Side-chain changes in a minibinder against a bacterial cysteine hydrolase

The target was a bacterial cysteine hydrolase of the isochorismatase family: MASTGQRLKGRDGTARTALLLIDFINDLDFEHGERLAPQALAAARATAALRARAYEAGVPVIYVNDNFGRWQSRFDQAVRHCRRAGGRGRQIARLLAPRTQDYFVLKPMHSGFYLTSLSLLLEHLGVRRLILTGLLADSCVLFTAHDAYLHRYRITVPPDCVASIEPAHAEQALEHMRRNLKALIKPSTKIQFRGEHGA

The starting design was an 88-residue minibinder: MKVGKNEVEVVQIGDNVLMIAAPMPKITKEELYETVMEAIEIYIKENKPKNPESYREAGKEIYRQLRVAQRRYPGIDGRFVAAAPLSN

Computed backbone of the complex, before any changes:
């Protein structure tokens, strides 16, 4: 019988936080990837700093990346927006290289929850609060935030840790998440991880 | 748990789901299979489930999922997470 003494709390108000890094590990080699690359790199640098603080606080870090499944429909175009750029993807991958204790979850579609083990992992970790970072703010991050809301997670999105090809699209997605998903839109430098109350 | 040098996390979620988080940055597909299936056998020995074959079946499915990850992200550190149903 598994030990009950290692149960992690999943209750609201006292729930553990996880930091999600969505689609940062990719080659950014797609149409408009060069336009995204400076913004993605800036987001990656801010996320690297936030991740370092998460590590210090014992906050679990979870990578959520597409596996580039064989969807040959309009979804392929959206997935391509999340996954490709030449050269600059390597800089981001170096900045955000996972550590051996980090978790890595593959996703076949836009949302990190859809047909993945993410919700099971979060339940195991006792997580009810998510900090969402990654690419694109108006695609995989947005879709993941929607599913997180449906699963009743509390959501924080640091605007300096997400990017879209067009900055206006990132702004629109962030406002949507704030209004409709009750997300806290909070710069990464304002997020506190003291004890298990980070967000 | 440890399987050789690898720290593998095996978790049953409720009655119906087995989840494994496994590092795989520098191992062959054969080593990955052996790592997963040995972790399953250790879990079976320690927990003595009613239907151990269900756990072996879940392990094989989890291996297939982890292989997709291994091919797509070769050499990347971290514990790759996969899950499969149990028929307990």
């Amino acid at each position: 019988m598994a030990s009950t003494g290692q149960r992690l709390k999943g209750r609201d108000g006292t729930a553990r936080t996880a930091l999600l890094l969505i689609d940062f590990i990719n080659d950014l080699d797609f149409e408009h990837g060069e336009r995204l690359a400076p913004q993605a790199l800036a987001a990656a640098r801010a996320t690297a700093a936030l991740r370092a603080r998460a590590y210090e606080a014992g906050v679990p870090v979870i990578y959520v990346n597409d596996n580039f499944g064989r969807w040959q429909s309009r979804f392929d175009q959206a997935v391509r927006h999340c996954r490709r750029a030449g050269g600059r993807g390597r800089q981001i991958a170096r900045l955000l290289a996972p550590r051996t204790q980090d978790y890595f979850v593959l996703k076949p579609m836009h949302s990190g929850f859809y047909l993945t083990s993410l919700s099971l992992l979060l339940e195991h970790l006792g997580v009810r609060r998510l900090i969402l970072t990654g690419l694109l703010a108006d695609s995989c991050v947005l879709f993941t935030a929607h599913d997180a809301y449906l699963h009743r997670y509390r959501i924080t999105v640091p605007p300096d840790c997400v990017a879209s090809i067009e900055p206006a699209h990132a702004e629109q997605a962030l406002e949507h998440m704030r209004r409709n998903l009750k997300a806290l839109i909070k710069p990464s430098t304002k997020i506190q991880f003291r004890g298990e109350h980070g967000a | 748990m440890k399987v050789g040098k690898n720290e593998v996390e095996v978790v049953q979620i409720g009655d119906n789901v087995l989840m494994i988080a496994a590092p795989m940055p520098k191992i062959t597909k054969e080593e990955l299979y052996e790592t997963v299936m040995e972790a399953i056998e250790i879990y079976i020995k320690e927990n003595k489930p009613k239907n151990p074959e269900s756990y072996r079946e879940a392990g094989k499915e989890i291996y297939r999922q982890l292989r997709v990850a291994q091919r797509r992200y070769p050499g990347i550190d971290g514990r790759f997470v996969a899950a499969a149903p149990l028929s307990n």

The site centred on target strand residues Y103 to L106, with a helix bearing L120, L121 and H124 and a patch around I25 and N65 nearby. The binder's fourth strand paired with the target strand, its second and third strands met the helix, and the loop after its second helix reached the patch. All structures and effects on binding described here were computed, not measured. Each variant was compared with its parent, the best design up to that point.

(1) K26N+D77P changed two binder loop residues: K26 had no stable partner, and D77 lay against target T100. Predicted affinity increased, and the variant became the parent. N26 hydrogen-bonded to target R74, while P77 met target F75 and P98. Proline's nonpolar ring plausibly suited those neighbours, although neither change was tested alone.

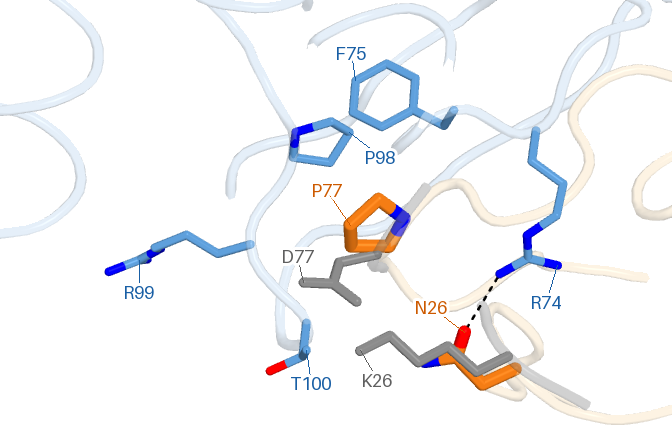
K26N+D77P near target R74, F75, P98 and T100, with old side chains gray, new ones orange and target residues blue. Dashes in these pictures mark polar contacts in a single prediction; the discussion ignores those that don't recur across predictions.

(2) V17K+M19L altered the third strand, where V17 grazed target L120 and M19 contacted target L120, L121 and H124. The pair was expected to enhance affinity and was carried forward. K17 rested on target L120, L19 kept both leucine contacts, and binder I13 gained target E123. Lysine's aliphatic stem and the branched leucine may together have fitted this helix better.

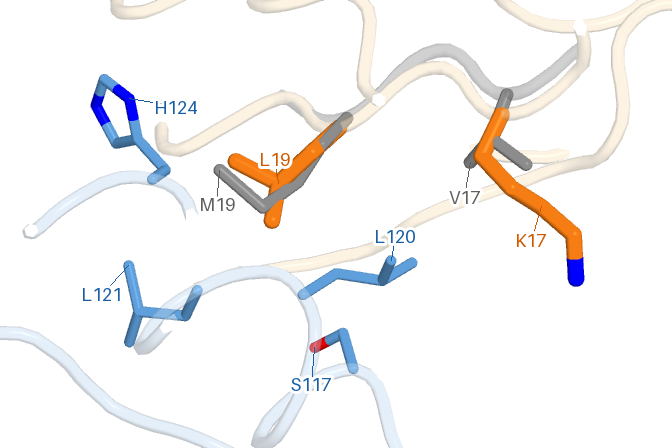
V17K+M19L beside target L120, L121 and H124.

(3) Y73F+P74K fell in the loop after the second helix. Y73 had contacted target N65, F104 and L106 and hydrogen-bonded to the D66 backbone; P74 had touched target R74. Predicted affinity decreased. F73 kept the packing but lacked the bonding hydroxyl, K74 found no lasting partner, and binder I76 lost target F104. Losing either the hydroxyl or proline's rigidity could have been responsible.

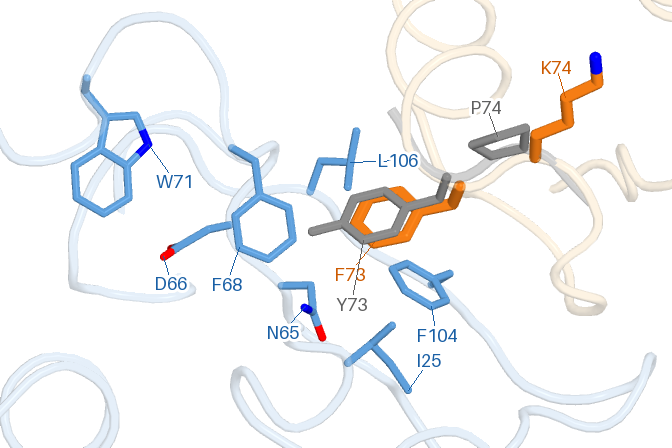
Y73F+P74K with target N65, D66, F104 and L106.

(4) Y73V+R79W+V81L replaced that tyrosine and two fourth-strand residues paired with the target backbone. R79 also hydrogen-bonded to target Q101 and Y103, while V81 sat against target Y103, V105 and L121. By the model, the variant was far less likely to bind. It could not be placed reliably, so no contacts were available to explain the result.

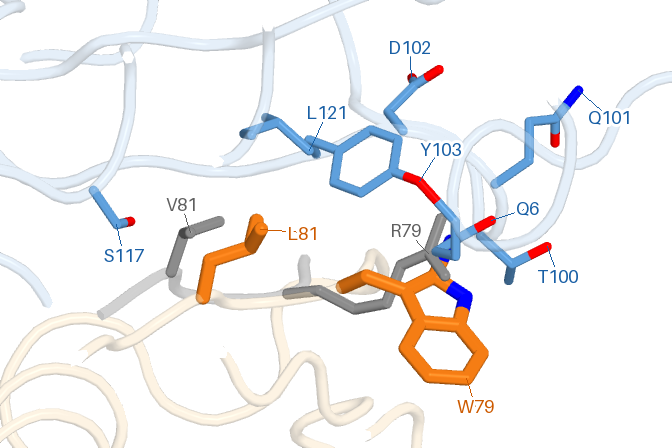
R79W+V81L near target Q101, Y103 and L121.

(5) L19F+V81L enlarged two strand residues that both touched target L121. Predicted affinity fell sharply. F19 exchanged target L120 for H124; L81 retained its packing but lost its backbone's hydrogen bonds to target F104 and S117. The added bulk may have pushed the paired strands apart.

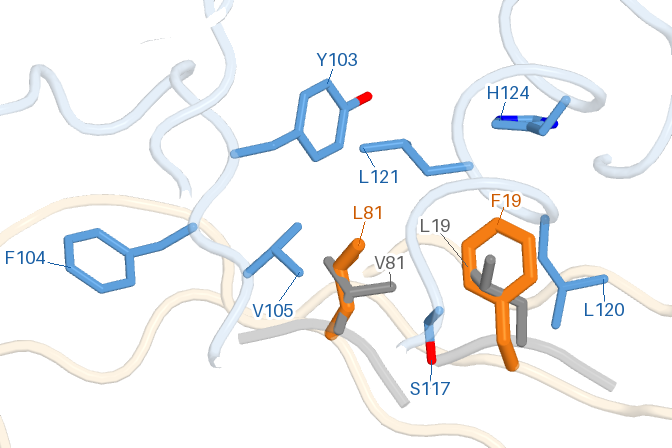
L19F+V81L among target F104, S117, L120, L121 and H124.

(6) Y73T+R79Y+V81Y shortened the loop residue contacting target N65 and placed rings at two strand positions touching target Y103. These changes were expected to reduce affinity greatly. No dependable binding arrangement emerged, leaving lost loop packing and a crowded strand as conjectures.

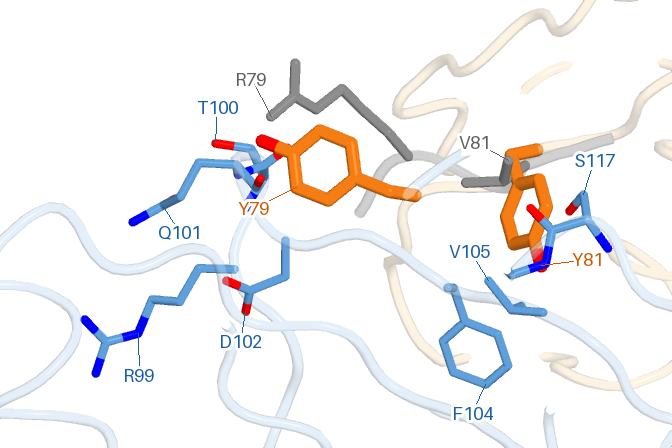
R79Y+V81Y, superimposed on the parent's pose, near target D102, F104 and V105.

(7) L19M+R79H restored methionine where leucine touched target L120 and L121, and replaced the arginine bonded to target Q101 and Y103. Predicted affinity was essentially unchanged, so the parent stayed. M19 regained target H124, and H79 bonded to the target T100 backbone while still pairing with D102 and F104. Backbone pairing may have mattered more than arginine itself, unless the two changes offset each other.

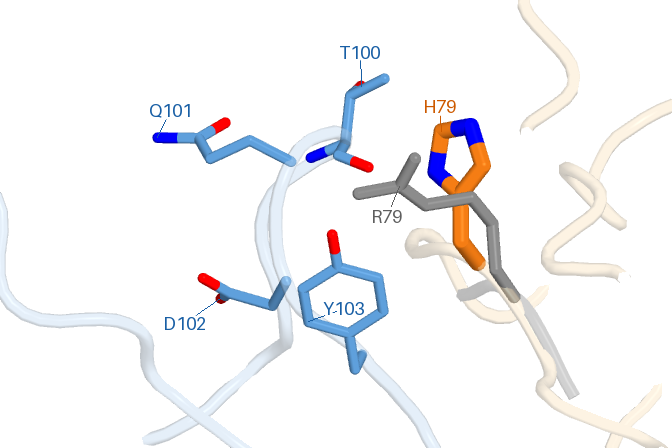
R79H alongside target T100 to Y103.

(8) F80W+A82S+A83E modified the fourth strand, where F80 leaned on target F104 and both alanines brushed target S117. The model made binding much less likely. W80 added target L106, and E83 bonded to target S117 and touched L120, but binder I13, Y73 and P74 each lost a contact. The larger side chains perhaps made local gains at the expense of the wider fit.

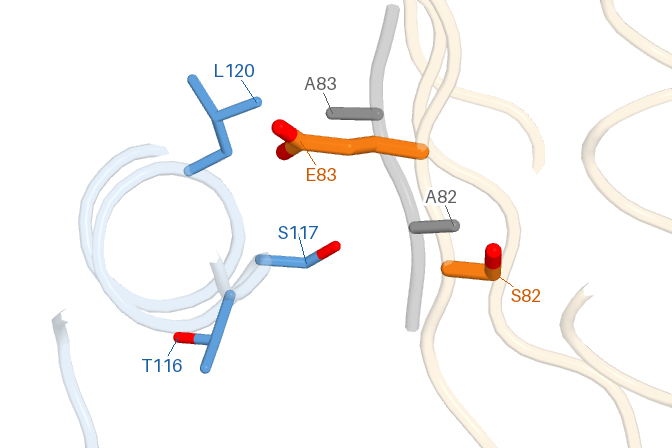
A82S+A83E near target T116, S117 and L120.

(9) E9F+R72N removed two charges. Second-strand E9 had hydrogen-bonded to target Y103 and H124, and second-helix R72 to the backbones of target N67 and F68. A decrease in predicted affinity followed. F9 only skimmed target Y103, while N72 kept the bond to target N67. Phenylalanine's inability to replace the glutamate's hydrogen bonds was a plausible cause.

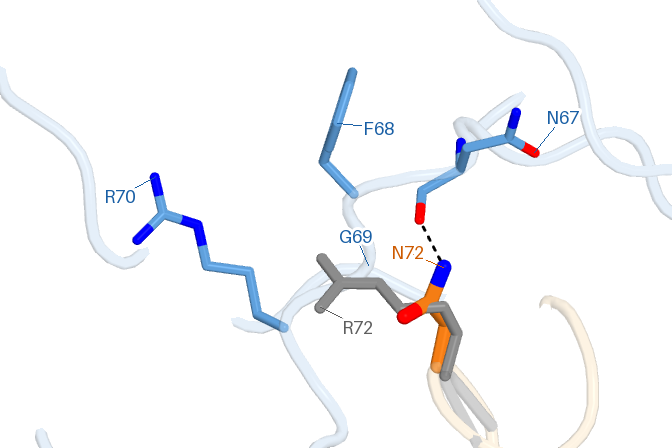
R72N beside target N67 and F68.

(10) V11Y+P74A changed a second-strand valine against target H124 and the loop proline against target R74. Predicted affinity dropped steeply. Y11 still met target H124, but A74 made no persistent contact, and binder V81 lost its bond to target S117. Crowding at the helix, a looser loop or both may have contributed.

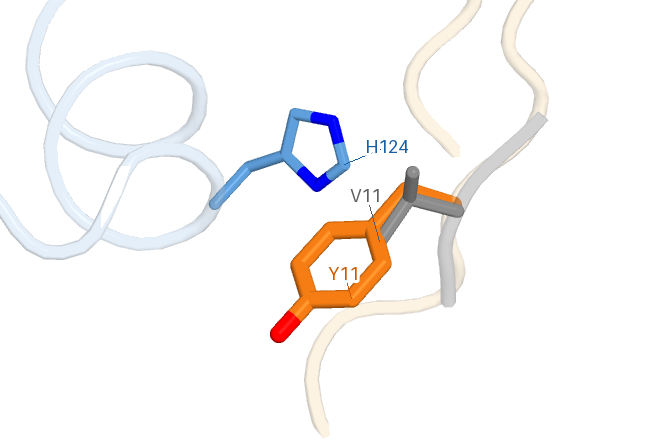
V11Y next to target H124.

(11) F80I+A82P altered fourth-strand residues touching target F104 and, lightly, S117. The variant was far less likely to bind, by the model. Those contacts survived and binder G78 gained a backbone bond to target R99, but binder E9, Y73 and V81 all lost packing. Proline, which suits strands poorly, may have distorted this one, and isoleucine offered no aromatic face.

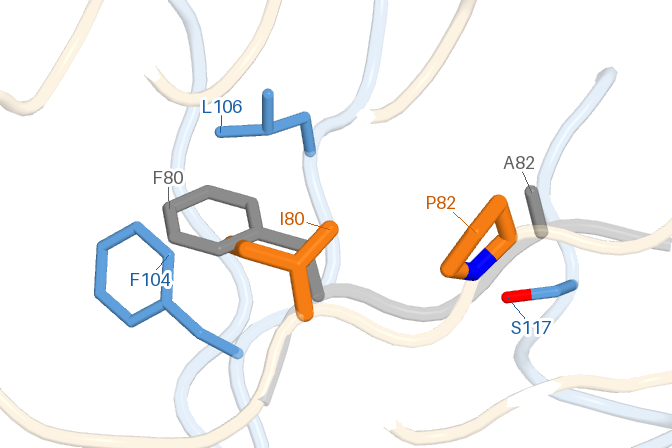
F80I+A82P with target F104, L106 and S117.

(12) K17I+V68Y+R79T replaced the lysine on target L120, a second-helix valine grazing target L106, and the arginine bonded to target Q101 and Y103. A large reduction in affinity was predicted. The binder shifted: Y68 reached target N67 and T79 kept the strand pairing, but binder I17 and L19 left target L120, and binder E9 left target Y103. The new contacts apparently failed to compensate.

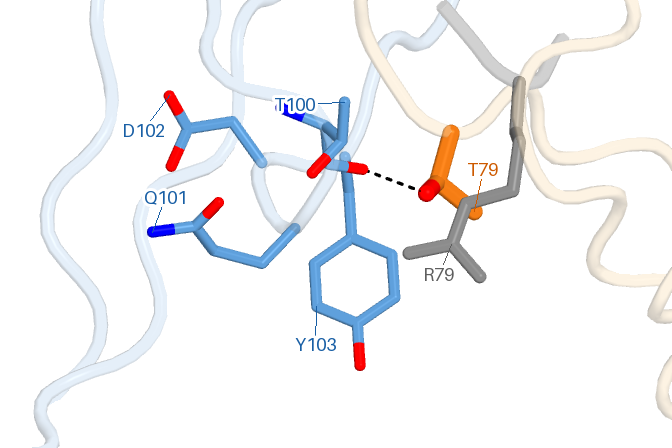
R79T alongside target T100 to Y103.

(13) I27M+E46K+R72A changed a loop residue and a first-helix residue, neither in regular contact with the target, plus the arginine bonded to target N67 and F68. Predicted affinity rose, making this the new parent. M27 and K46 remained unengaged, and A72 only brushed target N67, W71, Q72 and L106. These contacts did not explain the gain, though they suggested that the arginine's bonds were dispensable.

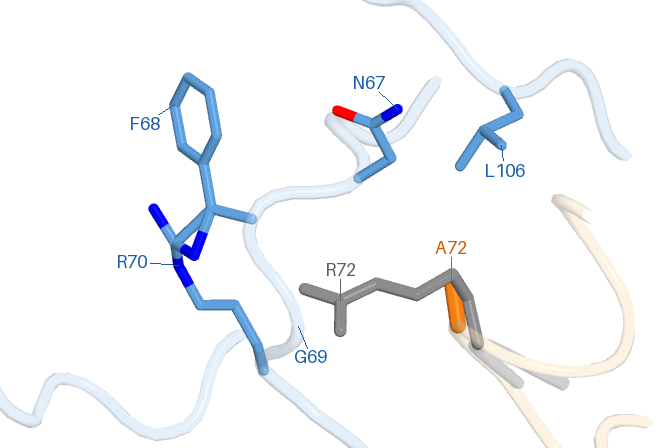
R72A near target N67, F68 and L106.

(14) N26M+Y73K replaced the loop asparagine bonded to target R74 and the tyrosine now nestled among target I25, N65, W71, F104 and L106. The combination was expected to reduce affinity. M26 scarcely reached target R74, and K73 retained only target L106, losing the bonds to N65 and D66. A flexible, charged chain probably suited this largely nonpolar pocket poorly, though N26M may also have contributed.

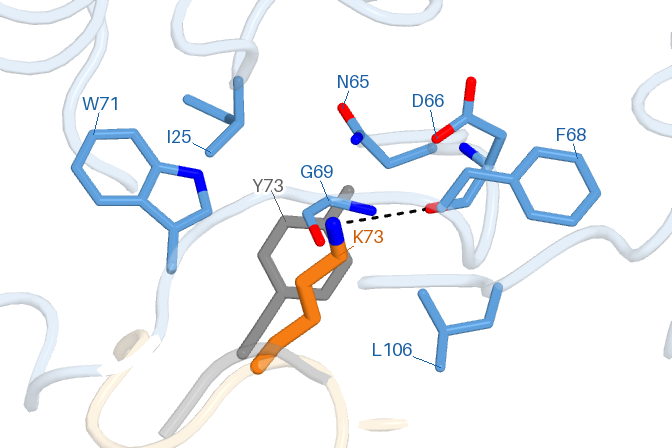
Y73K among target I25, N65, D66, W71 and L106.

(15) P74F+I76W introduced aromatic loop residues where P74 touched target W71 and R74, and I76 touched target F75, P98 and F104. Predicted affinity stayed about level, and the parent was retained. F74 lost target W71, while W76 gained target I25, W71 and A78 but gave up F104. Gains and losses may have cancelled.

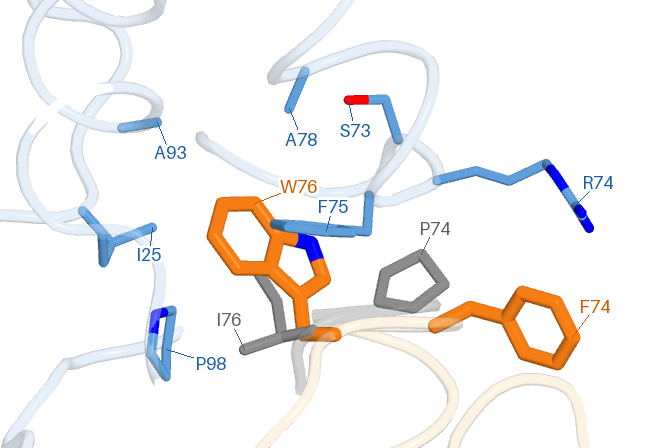
P74F+I76W near target I25, R74, F75, A78 and P98.

The best design was variant 13, carrying V17K+M19L+K26N+I27M+E46K+R72A+D77P. Its interface was confidently modelled, and its predicted affinity was far above that of the starting design. Its sequence was: MKVGKNEVEVVQIGDNKLLIAAPMPNMTKEELYETVMEAIEIYIKKNKPKNPESYREAGKEIYRQLRVAQRAYPGIPGRFVAAAPLSN

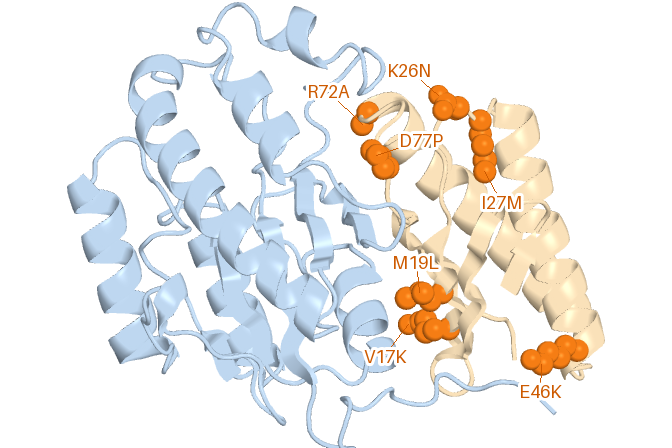
The final complex, with the target pale blue, the binder pale orange and side chains differing from the start as orange spheres.

Overall, the predictions favored a binder strand paired with target D102 and F104, carrying phenylalanine at 80, compact valine at 81, and arginine or possibly histidine at 79. Against the target helix, they favored modest aliphatic side chains at binder positions 11, 13 and 19, lysine at 17, and a glutamate at 9 bonding to target Y103 and H124. In the binder's loops, they favored tyrosine at 73 for its ring and hydroxyl, nonpolar residues at 74 and 76, where aromatic rings were tolerated together, and P77 combined with N26. Variants with added bulk at 11 or 81, a replacement for Y73 or E9, or changes at 80 and 82 were all disfavored, although each carried several changes and no single one could be blamed.